# Editing a minibinder against granulovirus 38.7k

The starting design is an 89-residue minibinder that rests a sheet and a helix against 38.7k from Cnaphalocrocis medinalis granulovirus.

Target: MCCYTNRLIVFIKPRIGNKTQLHYVTGETKEEFNICKNLYVNLEIVFDNNELLSSSHSPQEIIDIFNKNLSQIEYVTNNCVIVNDYYENVKQTIINVINNIII

Starting binder: ENEARITASKNEFTLEFRWESGGGEREVKIKIKRIESEYASPDKSEYEIRIIFYREGKPTKEYGPVFVDMTPEEVKERLEKVAELLENQ

Predicted structure:
């Protein structure tokens, strides 16, 4: 059984038209996580919960909090969202949410 | 016969791999397409990555579109790395 069930990595990239792409990588299985991580290696990581060993939030709960704090989200898939906002604003929002998550 | 199949053309790279896990057949298909972009880095192109996982011939999960700036050599390198991971699992 895979032991990646609590892992979440969030990748960020500026996009055309003053938009920002966020990619949420969770590790439901080992192969899914490793494939995504290797394909996305050139993208900037804005959040990696490797240090949250006993978090009271699941990866999906954390994603839901991020999405709730971002304005004008376009849901492309359940693991890829486009935010109609500048990269700097989106990144700062993610950082602010991270700073407010209860340990 | 667990060998990844990688194809490459001017604007598209693919990887297909099938394996057995949990008493059933699994498959992954990765497609990476070069797209026209005004915002790609000077020495790179923007690529659209899509990943589909299958169990017993049925799609079970899709990742992407994910946009990544790469050279064609980097695309090939990333797919070869993924192939190695899949073949050695």
């Amino acid at each position: 059984m895979c032991c990646y069930t609590n892992r979440l990595i969030v990748f960020i990239k500026p996009r055309i038209g003053n938009k920002t792409q966020l990619h949420y990588v969770t590790g439901e299985t080992k192969e899914e996580f490793n494939i995504c991580k290797n394909l996305y290696v050139n993208l900037e990581i804005v959040f990696d919960n490797n240090e949250l060993l006993s978090s009271s939030h699941s990866p999906q709960e954390i994603i839901d909090i991020f999405n709730k704090n971002l304005s004008q989200i376009e849901y492309v898939t359940n693991n890829c969202v486009i935010v109609n906002d500048y990269y700097e604003n989106v990144k700062q929002t993610i950082i602010n949410v991270i700073n407010n998550i209860i340990i | 016969e667990n060998e990844a199949r990688i194809t490459a053309s001017k604007n598209e790279f693919t990887l297909e791999f099938r394996w057995e896990s949990g008493g059933g057949e699994r498959e992954v298909k990765i497609k990476i397409k070069r797209i026209e972009s005004e915002y790609a880095s000077p020495d790179k192109s923007e690529y659209e990555i899509r990943i589909i996982f299958y169990r017993e011939g049925k799609p079970t999960k899709e990742y992407g579109p994910v946009f990544v700036d790469m050279t064609p050599e980097e695309v090939k390198e990333r797919l070869e790395k993924v192939a190695e991971l899949l073949e050695n699992q």

Binder I30, I49, I51, F53, V82 and L86 form a hydrophobic face over I35 and L39 of a target helix. The binder's fifth and sixth strands make backbone hydrogen bonds to target N79 and Q21. Binder E46 forms salt bridges with target K13 and R15, and binder D69 also pairs with that lysine.

All structures and outcomes here are computed predictions about the interface, not measurements.

## K61->S + L79->H

Predicted binding after K61->S + L79->H remains comparable. Binder K61, in the fifth strand, only grazes target T26 and E28, and serine just brushes target E32. On the binder helix, histidine gives up leucine's faint contact with target L39. Both original side chains seem to contribute little, and the starting design stays the baseline.

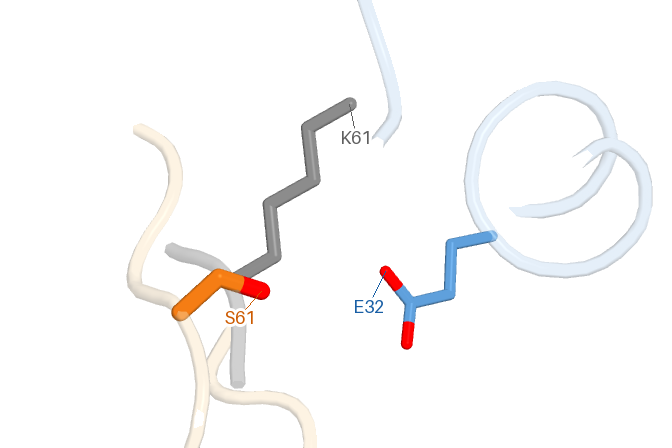
K61->S near target E32, with the old binder laid onto the new pose (old side chain gray, new orange, target residues blue). The close-ups each come from a single predicted structure, whose polar contacts are dashed; the description keeps to bonds found in a majority of the models.

## I30->N + S37->I

Against the baseline, I30->N + S37->I likely loses on predicted binding, by a wide margin. The variant cannot be placed reliably on the target, so its contacts are unknown. Binder I30, in the third strand, had covered target L39, while loop residue S37 had no lasting partner. A polar amide in the hydrophobic face is a plausible cause, though the edits are not separated. Both are dropped.

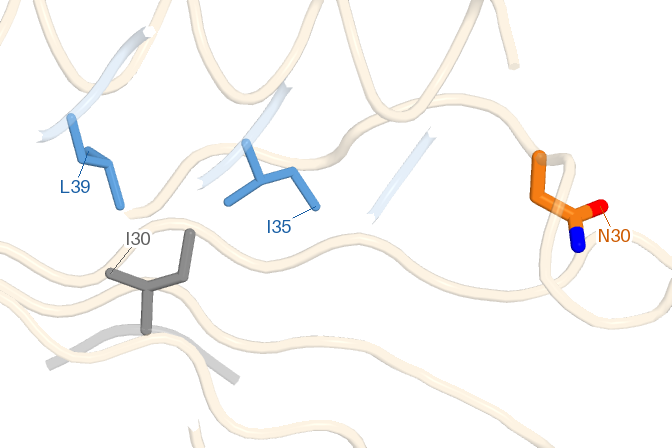
I30->N beside target I35 and L39, with the variant laid onto the earlier pose.

## K61->R + V66->S + D69->S

The binder is modified through K61->R + V66->S + D69->S, and its predicted affinity rises. Arginine turns lysine's glancing contacts into a hydrogen bond with target T26 and packing against target E28. In the sixth strand, binder V66 lay against target H23 and Y40; serine hydrogen-bonds to that tyrosine and touches target C80. Binder S69 gives up the salt bridge to target K13. The new hydrogen bonds may outweigh that loss, and all three edits enter the baseline.

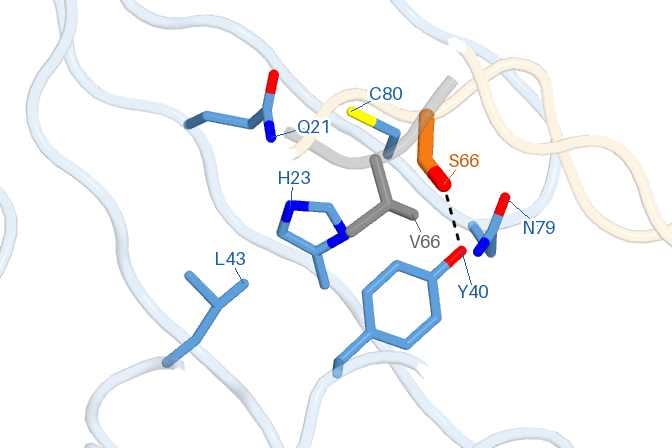
V66->S among target H23, Y40 and C80.

## P65->E + F67->L

The binder with P65->E + F67->L is predicted to be a far weaker hit than the baseline. Its loop proline sat lightly by target Y75, T77 and C80, whereas glutamate reaches target K13, Q21, H23 and Y40. Binder position 67 loses its backbone bond to target Q21 and ends up near target L39. Such different partners suggest that the binder has slipped into a poorer pose. Neither edit is kept.

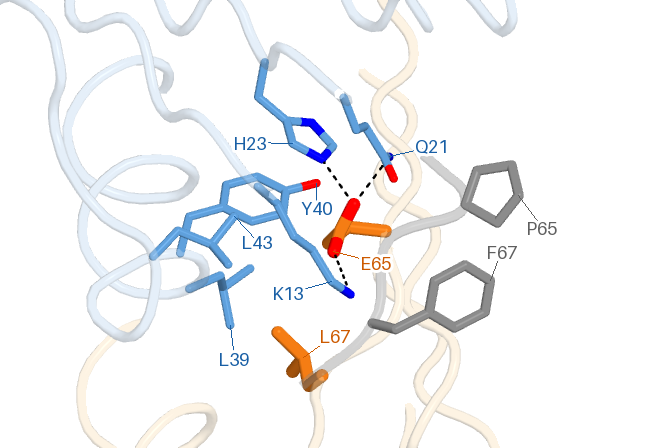
P65->E + F67->L near target K13, Q21, H23 and L39, with the old binder laid onto the new pose.

## E62->Y + R78->Q

It would seem that E62->Y + R78->Q leaves modelled affinity where it was. Binder position 62 bonds to target N78 through its backbone, which tyrosine preserves. On the binder helix, R78 spread across target N38, L39, V41 and N42, while glutamine makes only a hydrogen bond to the target N38 backbone. New contacts from binder W19 and S21 to target E31 may compensate. The baseline stands.

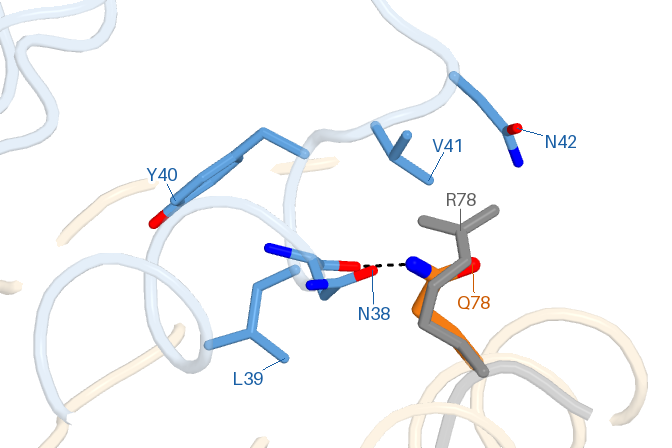
R78->Q beside target N38 through N42.

## A8->I + Y39->D

Predicted binding after A8->I + Y39->D improves. Binder loop residue Y39 leaned on target R15 and I16. Aspartate keeps both contacts, adding a salt bridge to the arginine and a hydrogen bond to the isoleucine backbone. Binder position 8, in the first strand, has no steady target contact either way. The charge pairing is thus the likelier cause, though it is not tested alone. Both edits join the baseline.

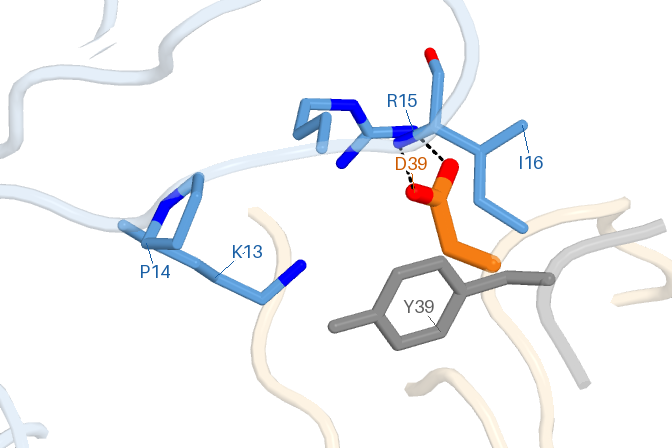
Y39->D beside target R15 and I16.

## R61->Y + F67->Y + R78->Y

Against the baseline, R61->Y + F67->Y + R78->Y likely ties on computed binding. Binder Y61 lacks arginine's salt bridge to target E32 but bonds to the target T26 backbone. Binder Y67 gains a hydrogen bond to target Y75 while losing target H23 and I82. Binder Y78 still lies along target N38 and L39. Gains and losses appear to cancel, and the edits are set aside.

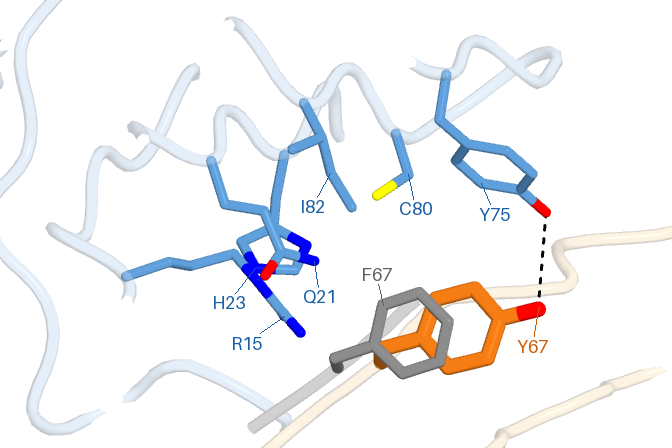
F67->Y among target Q21, H23, Y75 and I82.

## L85->Y

With L85->Y, the binder's expected affinity holds steady. This helix leucine only skimmed target N34 and N38; the larger tyrosine rests against target E31 and hydrogen-bonds to target N34. Such polar surface contacts may do little more than replace water. The baseline keeps leucine.

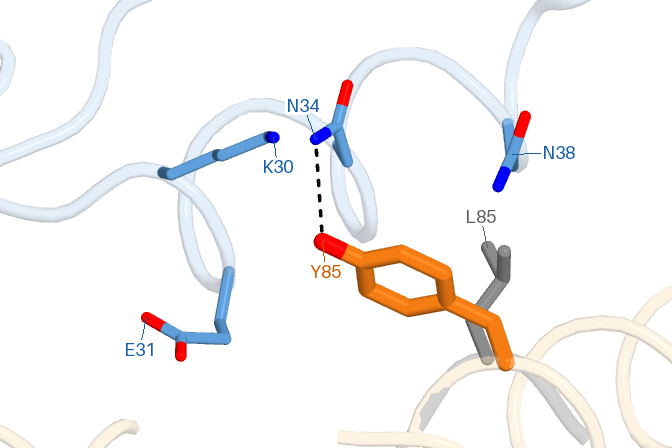
L85->Y near target E31, N34 and N38.

## K81->I

The binder with K81->I is a comparable hit to the baseline in prediction. Lysine, on the binder helix, donated a hydrogen bond to target N38, which isoleucine cannot do. That bond seems dispensable, but the edit offers no gain and is not kept.

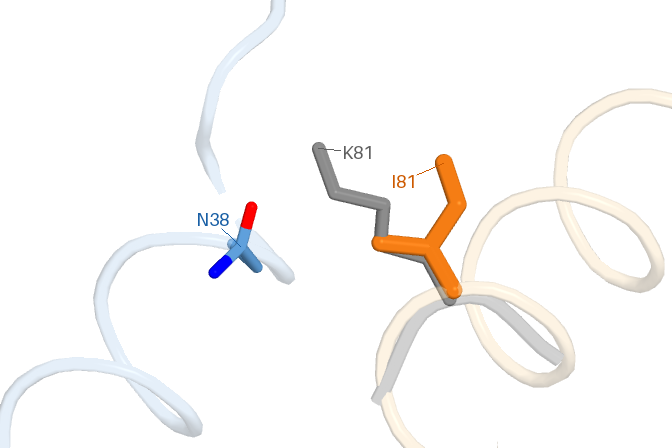
K81->I beside target N38.

## V28->N + S66->R

It would seem that V28->N + S66->R leaves predicted affinity lower. Binder position 28, in the third strand, grazes target I35 either way. Binder R66 retains the hydrogen bond to target Y40 and reaches target H23 and Y24, but binder R61 and E62 lose their bonds to target T26 and N78. The bulky arginine may displace the neighbouring strand, or asparagine may suit the hydrophobic face poorly. Both are discarded.

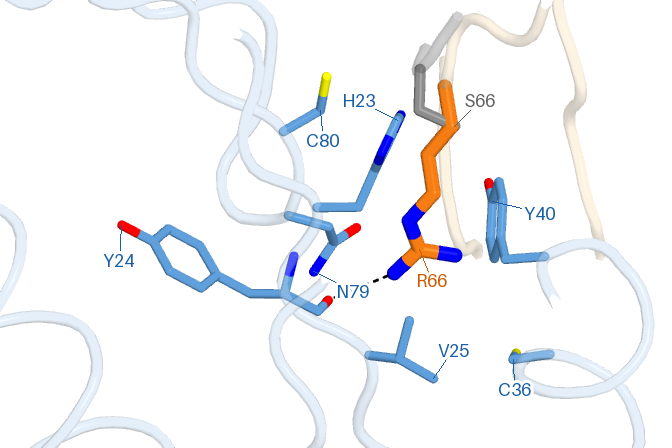
S66->R among target H23, Y24 and Y40.

## E46->Q + F67->I

Modelled binding after E46->Q + F67->I deteriorates sharply. In the binder's fourth strand, neutral glutamine forfeits the salt bridges to target K13 and R15. Binder I67 keeps a backbone bond to target Q21 but loses the one to target H23, along with the ring's packing against target Q21, Y75 and I82. Two anchors probably weaken at once, and the baseline is unchanged.

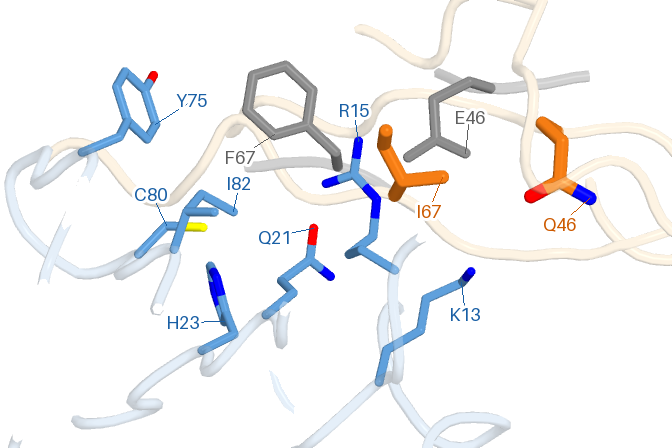
E46->Q + F67->I near target K13, R15, Q21, Y75 and I82.

## R61->H + P65->Y

Against the baseline, R61->H + P65->Y likely loses on predicted binding. Histidine hydrogen-bonds to target E28 but drops arginine's links to target T26 and E32. Tyrosine makes fuller contact than proline, meeting target V25, C36, Y40 and N79, yet binder D39 loosens its hold on target R15 and I16. Fitting the ring may shift the whole binder. Neither edit carries forward.

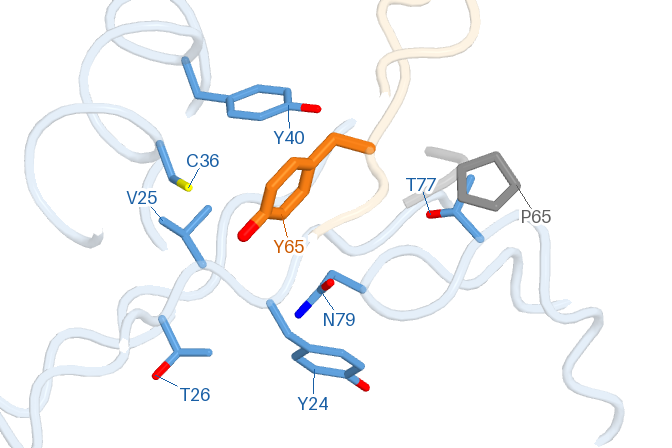
P65->Y among target V25, C36, Y40 and N79, with the old binder laid onto the new pose.

## G64->S + F67->L + L85->Y

The binder is modified through G64->S + F67->L + L85->Y, and its computed affinity falls. The backbone bond from binder loop position 64 moves from target N79 to N78. Binder L67 loses target H23, Y75 and I82, while binder Y85 again bonds to target N34. Since L85->Y alone ties, the lost ring or the lost glycine flexibility is the likelier cost. The baseline stays.

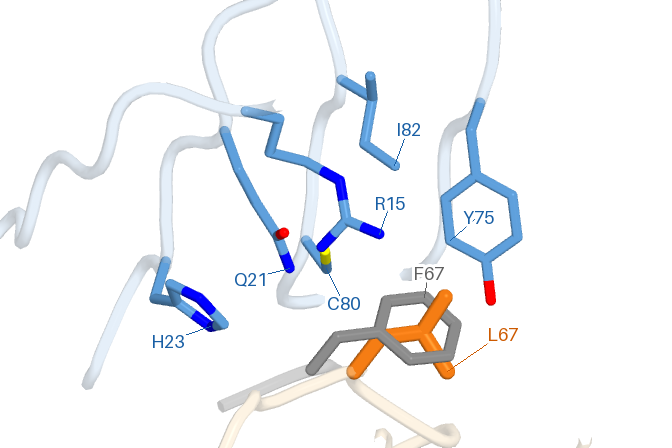
F67->L among target Q21, H23, Y75 and I82.

## S37->N + R78->K + Q89->K

The binder with S37->N + R78->K + Q89->K is expected to be a weaker hit than the baseline. Binder N37 loses a faint contact with target R15. Binder K78 holds target L39 but releases target N38 and V41. The terminal lysine gains a salt bridge to target E31, while binder R61 loses its bridge to target E32. These contacts do not single out a cause, and all three edits are dropped.

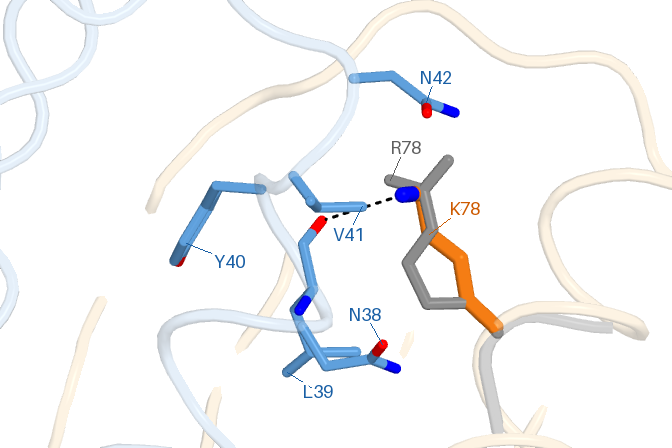
R78->K beside target N38, L39 and V41.

## R61->F + E74->S

It would seem that R61->F + E74->S leaves predicted affinity about where it was. Phenylalanine gives up target T26, E28 and E32 and merely brushes target N78. Binder helix position 74 has no steady partner either way. New contacts from binder I51 and V82 to target C36 and L39 may offset the loss. The baseline is retained.

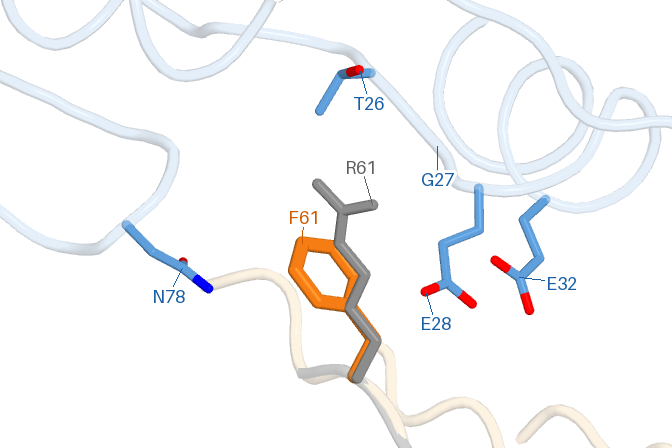
R61->F near target T26, E28, E32 and N78.

## E46->I

Predicted binding after E46->I deteriorates. Glutamate paired with target K13 and R15, and isoleucine finds no lasting partner. Earlier variants tie despite losing the bridge to target K13, so the cost probably lies in losing target R15, or both together. Glutamate stays.

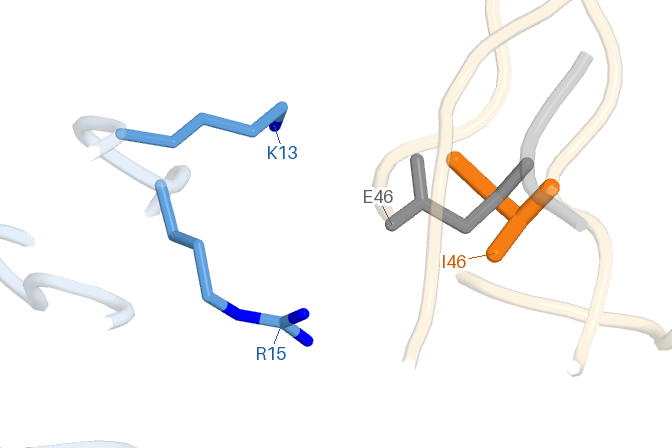
E46->I beside target K13 and R15.

## Y63->K

Against the baseline, Y63->K likely wins on predicted binding. In the binder's fifth strand, lysine keeps a hydrogen bond to target T26 but sheds tyrosine's packing against target C36 and N79. Binder R61 trades its bond to target T26 for a salt bridge with target E28, and binder S21 and V28 engage target E31 and I35. Extra positive charge near the target's glutamates may explain the gain. The edit is kept.

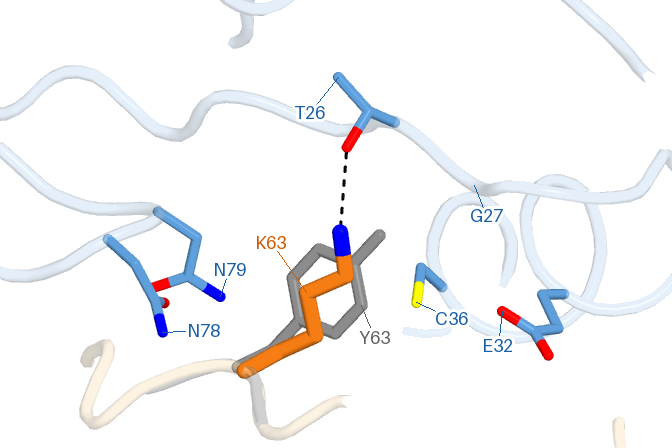
Y63->K among target T26, E32, C36 and N79.

## A8->I + Y39->D + K61->R + Y63->K + V66->S + D69->S

The best design carries these six edits. Its interface is confidently modelled, and its predicted binding is far better than the starting design's.

Final binder: ENEARITISKNEFTLEFRWESGGGEREVKIKIKRIESEDASPDKSEYEIRIIFYREGKPTREKGPSFVSMTPEEVKERLEKVAELLENQ

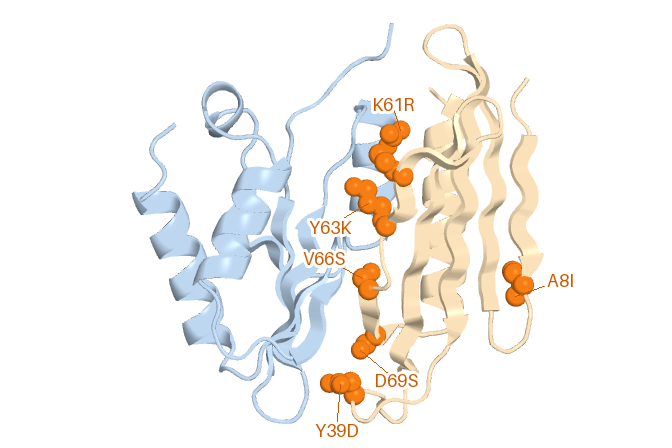
The final complex, with the target pale blue, the binder pale orange and side chains that differ from the start as orange spheres.

The predictions favor a hydrophobic binder face over target I35 and L39, built from I30, I49, I51, F53, V82 and L86, with matching charges around it. Acidic side chains at binder positions 39 and 46 suit target R15 and K13. Lysine at binder 63 suits the region around target T26, E28 and E32, where binder R61 also fits but appears replaceable.

Along binder positions 62 to 67, they favor preserving the backbone hydrogen bonds, with glycine at 64, proline at 65, a small polar side chain at 66 and an aromatic ring at 67. These preferences all come from combined edits. Binder helix positions 78, 81 and 85 look more tolerant.

The changes to avoid are removing the acid at binder 46 and, less certainly, placing a polar residue at 30, a large one at 65 or 66, or an aliphatic one at 67. New local contacts are not predicted to pay off when they pull the binder away from these anchors.